# Reviewing a minibinder against Sporolactobacillus thioredoxin

The target is thioredoxin from Sporolactobacillus, a member of a family of small redox proteins.

Target sequence: MKAIESVEEFQKVISGPKTVIIKFETTWCPDCKRLNMYVDDIVKDFKFEWFSADRDKFPDLGKDYQVLGIPSLLAFKNGKKTAHLRADDQSPEEIRDYLKTIDA

The starting design is an 86-residue minibinder: QRRARTAEVTVAGRPGFVRQRGDTVELPVRDGDRFYYLRYEVRDRDGESPIVRSLLRQAKARDPAERLRLLLLARAAARAVREALQ

Here is the predicted structure of the unmutated complex.
């Protein structure tokens, strides 16, 4: 999964016509490490583009989009947030159910 | 106190992340290209570990050597859970 390297890149990737999933996380978070053990198995089953964003590196993005817990999975299309899941307490099936509700 | 807590453990020489949420324990287990998500109730008193049964059920392996390997992996996971919950 490609990591966001700048706010400019973030704005560019969320502005496209296809849905992008942004995984907000940190490198030290145990819940983030736990999700990362299996997130790629989830990613391959959906037609979204995926990026990760480090909330410590981009604290203003976390604030602007109300990322109150990590990891969180936010969907964007045409520059607008279309869905939001706080995933720190979600099972793989709950995450899959969330993703099934999101338009590509 | 009763909040979800993730404990970092070692399972068969690899990192593992045990989560307990009340009476439920959850453990993802990576086995090469395969992944198993183990969930069980901590109050089970059965003689055989619920983790062992859950892993073997999810794996659906029929080959005896593969079943033995998965049994050993499941026992390592069960040991890690036991130590994390002490």

The site combines the target's helical residues P30, D31, K33, R34, M37, Y38, D41, P92 and E94 with its loop from D88 to S91. The binder meets it with a four-stranded sheet.

All structures and outcomes here are computed, with each effect coming from a comparison of predicted interfaces rather than from measurement. Each round tests one mutation on the incumbent, the best design so far.

## Round 1: R30E

R30E ranks far lower than the starting design. Binder R30, on strand 3, forms a salt bridge with target D41 and a hydrogen bond to the backbone of target M37. The variant has no reliable pose, but glutamate can supply neither interaction and would probably repel D41.

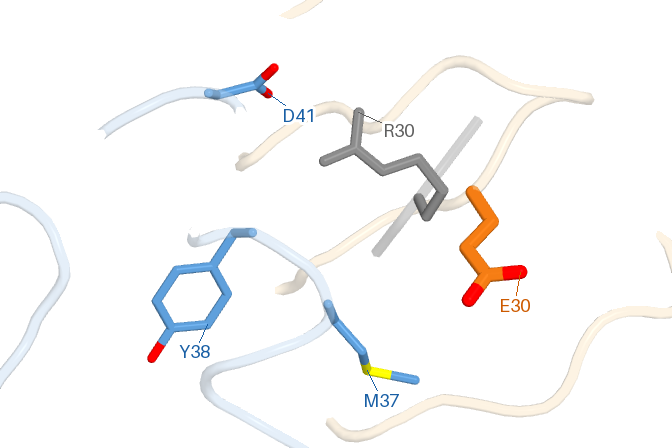
R30E near target M37, Y38 and D41, with the old side chain gray, the new one orange and target residues blue. Here and below, any dashes link polar atoms that lie close in one sampled model; the description keeps to bonds found in a majority of the models.

## Round 2: L73E

L73E is predicted to bind far worse, and its placement becomes uncertain. Binder L73, in helix 2, has no consistent contact with the target, so the interface offers no explanation. A charge here may disturb the binder's own packing.

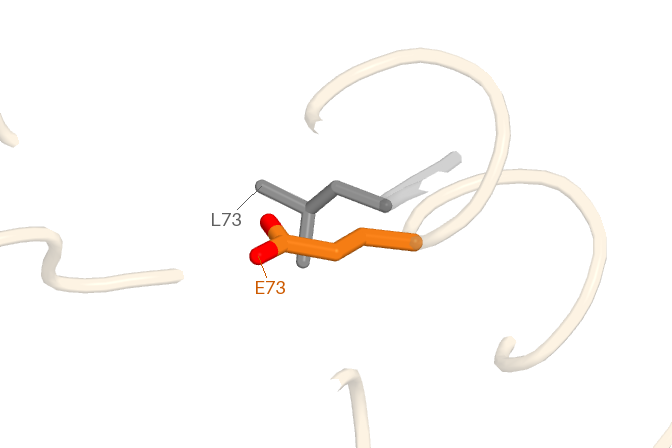
L73E overlaid on the earlier pose, with no target residue close enough to draw.

## Round 3: R30Y

With R30Y, the design ranks far lower and finds no dependable pose. Tyrosine can donate a hydrogen bond but lacks the positive charge that pairs with target D41. This suggests that simply avoiding repulsion is not enough.

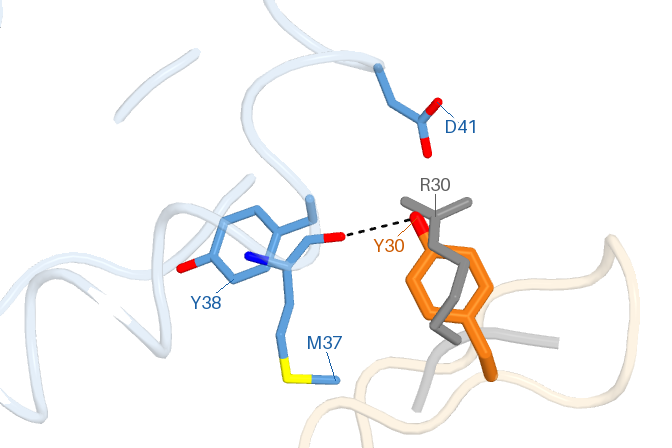
R30Y beside target M37, Y38 and D41.

## Round 4: Y37K

Y37K is predicted to bind much worse. Binder Y37, on strand 4, hydrogen-bonds to target R34 and rests against target Y38, S91 and P92. The variant cannot be placed with confidence. Lysine gives up the flat ring and may bring an unwelcome positive charge near R34.

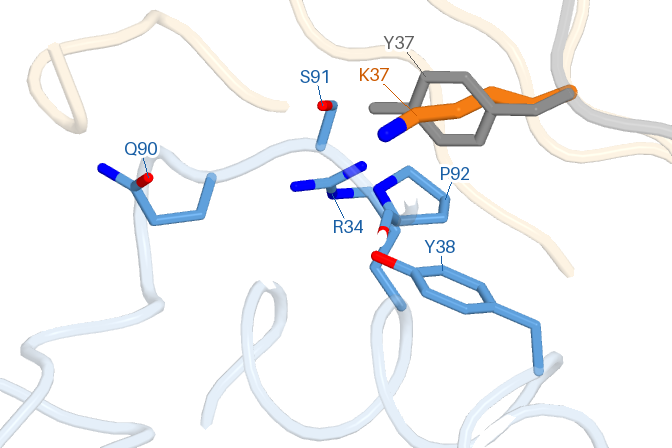
Y37K overlaid on the earlier pose, with target R34, Y38, Q90, S91 and P92.

## Round 5: Y37I

Y37I also ranks far lower, again without a trustworthy pose. Isoleucine is hydrophobic and suits strands, yet it does not substitute for tyrosine. Both results at this position point to a need for the ring's broad surface, its hydroxyl, or both.

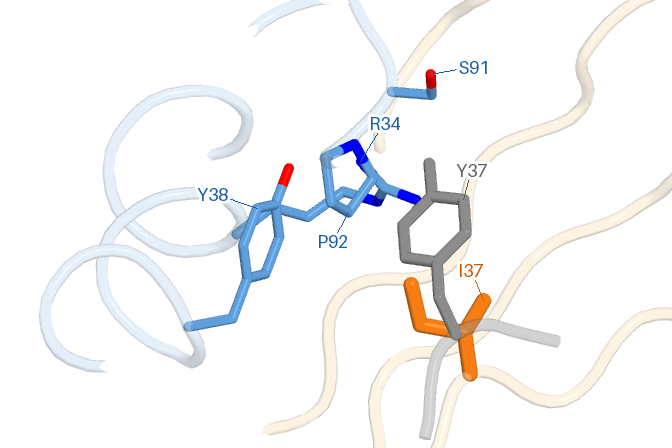
Y37I near target R34, Y38, S91 and P92.

## Round 6: E26D

E26D is predicted to bind better and becomes the incumbent. Binder E26, on strand 3, has no regular target contact, while the shorter aspartate just grazes target R34. Binder R19 also gains a salt bridge with target D88. Aspartate may hold its charge in a better place among these arginines, though its direct contact is too slight to settle the matter.

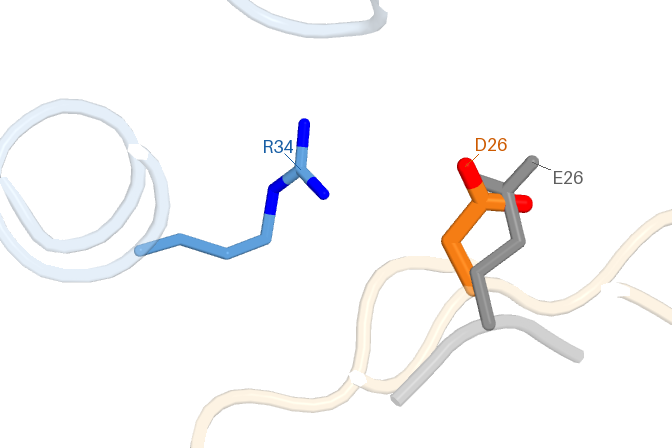
E26D beside target R34.

## Round 7: V18W

V18W ranks far below the new incumbent and yields no convincing pose. Binder V18, on strand 2, makes no sustained target contact. Since strand side chains alternate faces, it probably points into the binder, where tryptophan could crowd the core.

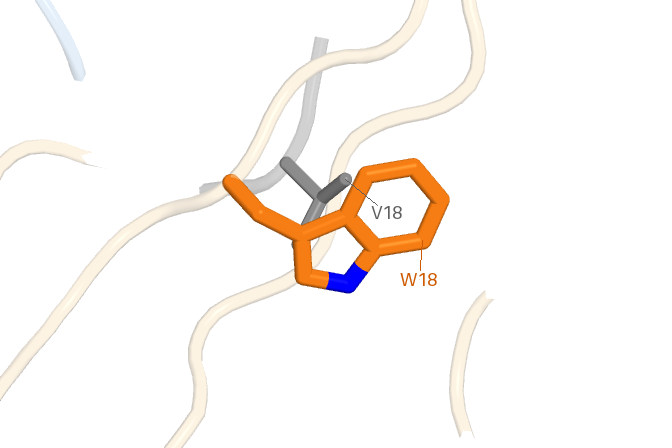
V18W, with no target residue within drawing range.

## Round 8: D26I

Predicted binding is far worse with D26I. The pose becomes unreliable, although the binder's aspartate only brushes target R34. Both acids are tolerated here, so a negative charge near R34 may matter more than that light contact implies.

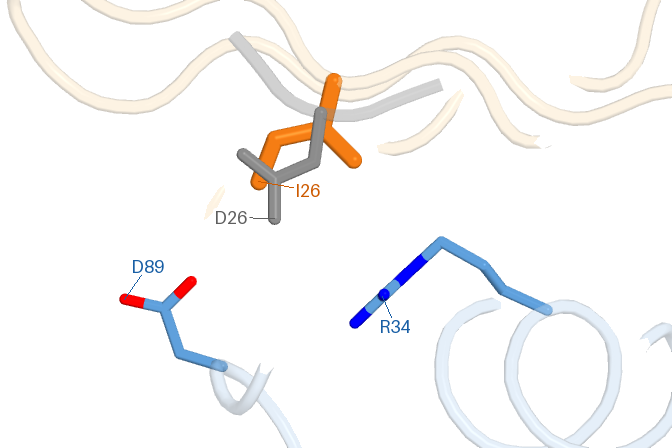
D26I near target R34 and D89.

## Round 9: R19N

R19N ranks lower. Binder R19, on strand 2, forms salt bridges with target D31 and D88 and lies against R34 and D88. Asparagine keeps only the contact with R34, presumably because it is too short and lacks the charge to engage the aspartates.

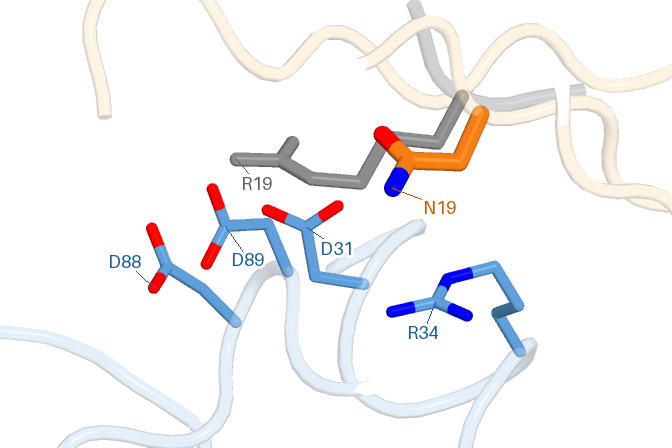
R19N among target D31, R34, D88 and D89.

## Round 10: R19E

R19E is predicted to bind far worse, with no secure pose. Glutamate would face the target aspartates that arginine bridges. The order fits an acidic patch: positive is favored, neutral is weaker and negative is weakest.

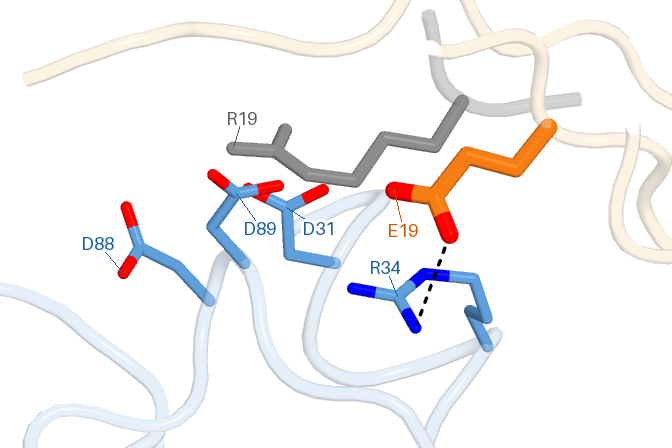
R19E among target D31, R34, D88 and D89.

## Round 11: F17L

F17L ranks much lower. Binder F17, on strand 2, covers target K33, R34 and M37, whereas leucine reaches K33 and R34 but misses M37. The binder also loses the T6 hydrogen bond to target D31 and the E8 salt bridge to target K33.

Binder R19 trades target D88 for D89, binder R21 picks up target D31, and binder D26 approaches the like-charged D89. The ring's reach to M37 probably helps hold the sheet in position.

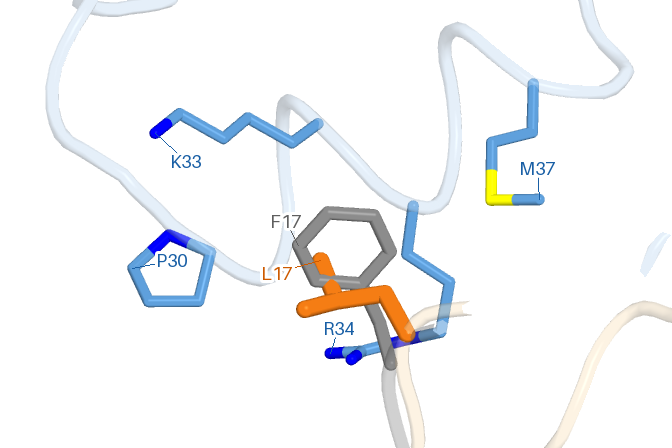
F17L against target P30, K33, R34 and M37.

## Round 12: P28I

P28I ranks higher and is carried forward with E26D. At this strand 3 position, both proline and isoleucine contact target R34, M37 and Y38. Isoleucine may fit that surface more snugly, and it restores a backbone NH that could regularize the strand.

Binder D26 now forms a salt bridge with target R34, though it also nears the acidic D89, which binder R19 now bridges. The gain comes despite binder E8 releasing target K33, and binder Y37 losing its contacts with target R34 and Y38.

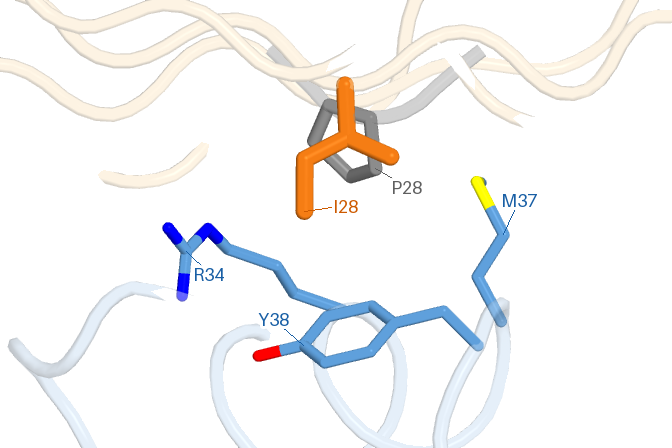
P28I against target R34, M37 and Y38.

## Round 13: I28F

I28F is predicted to bind worse. Phenylalanine keeps target M37 and Y38 but loses R34. Binder F17 and Y37 gain contact with target Y38, and binder R39 pairs with target D89. However, binder T6 leaves target P30 and D31, and F17 leaves target K33. The ring seems too bulky, shifting the sheet away from that end of the helix.

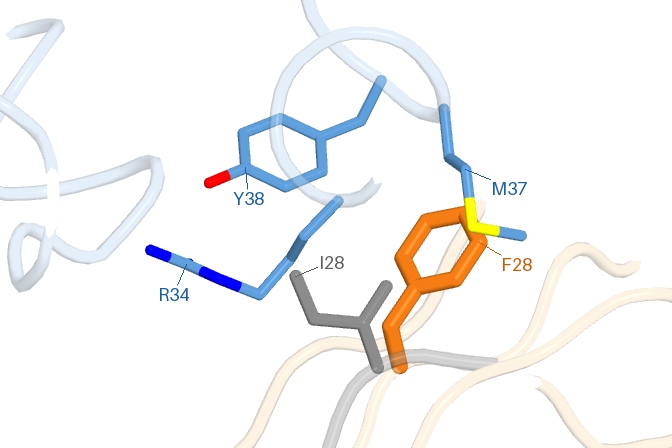
I28F against target R34, M37 and Y38.

## Round 14: G47L

G47L ranks higher, joining E26D/P28I in the incumbent. Neither residue at this position in binder helix 1 makes lasting contact with the target, so contacts do not explain the gain. Replacing flexible glycine with helix-favoring leucine may steady the fold.

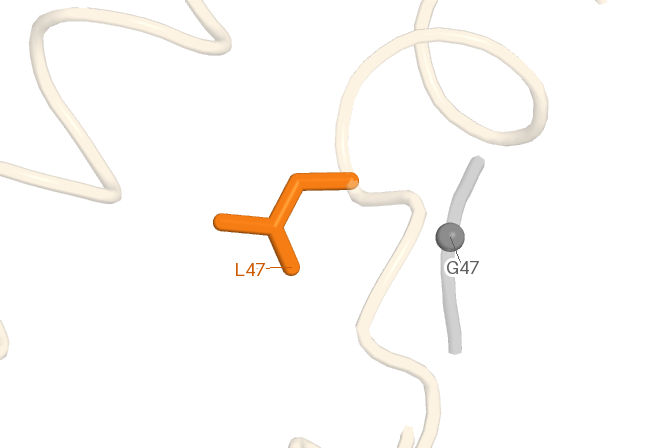
G47L with the old binder overlaid on the new pose and no target residue near enough to draw.

## Round 15: V42A

V42A ranks about level with the incumbent and is not kept. Neither side chain in this binder loop engages the target consistently. Elsewhere, binder E8, R21 and Y37 gain polar contacts with target K33, D31 and R34, respectively. Binder T6 loses its bond to D31, and binder R19 loses its bridge to target D88 and its packing against D89. These exchanges appear to balance.

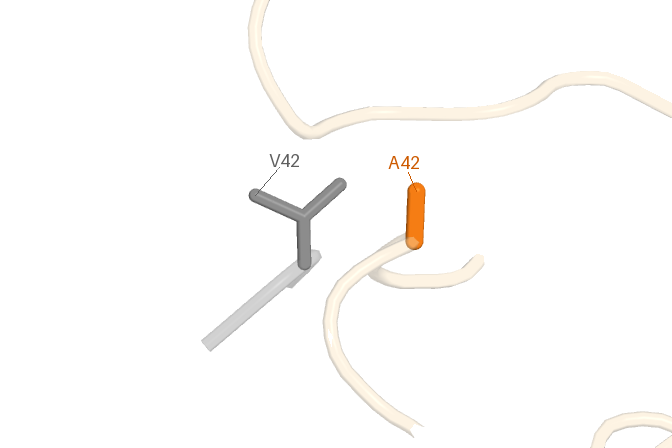
V42A, with no target residue close enough to draw.

## Round 16: E41P

Predicted binding is essentially unchanged by E41P, and the incumbent stays. This binder position on strand 4 has no stable target contact with either residue. Binder T6 and R19 suffer the same losses as in round 15, while binder E8 pairs with target K33 and binder R21 with target D31 and D88. R21 may be partly covering for R19.

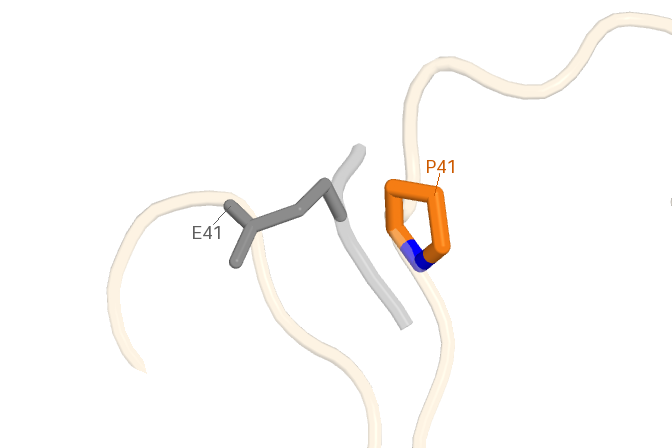
E41P, with no target residue within drawing range.

## Round 17: R30I

R30I ranks far lower. Isoleucine preserves the packing against target M37 but loses the hydrogen bond to its backbone and the salt bridge with target D41. Binder T6 and R19 again shed contacts, and binder R39 nears the like-charged target R34. Binder Y37 regains target R34 and Y38 without rescuing the design. All three substitutions at position 30 suggest that arginine's charge and hydrogen bonding are what count.

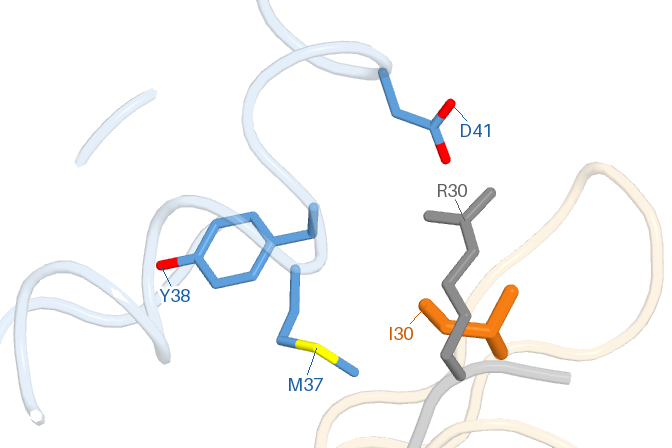
R30I beside target M37, Y38 and D41.

## The final design

The best design overall is E26D/P28I/G47L. It is predicted to bind far better than the start, and its modelled interface is confident.

Final sequence: QRRARTAEVTVAGRPGFVRQRGDTVDLIVRDGDRFYYLRYEVRDRDLESPIVRSLLRQAKARDPAERLRLLLLARAAARAVREALQ

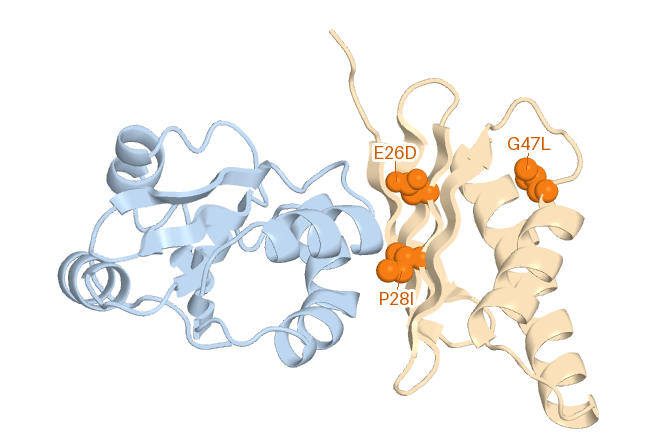
The final complex, with the target pale blue, the binder pale orange and the mutated side chains as orange spheres.

## What the predictions favor

The predictions favor a hydrophobic center flanked by complementary charges. At the center, binder F17 spans target K33, R34 and M37, and the medium-sized, branched binder I28 fits against target R34, M37 and Y38. Tyrosine is preferred at binder position 37, lying on target S91 and P92.

Around these, the binder needs arginine at 30 for target D41 and the M37 backbone, and at 19 for target D31, D88 and D89. An acid, preferably aspartate, suits position 26 opposite target R34. Binder T6, R21, F35 and R39 also contact the target, at D31, D89, Y38 and E94 among others, but remain untested.

The mutations to avoid neutralize or reverse R19 or R30, remove the rings at 17 or 37, put a bulky ring at 28, or make 26 hydrophobic. Away from the interface, the predictions favor leucine over glycine at binder position 47 and disfavor tryptophan at 18 and glutamate at 73, probably through effects on the binder's fold.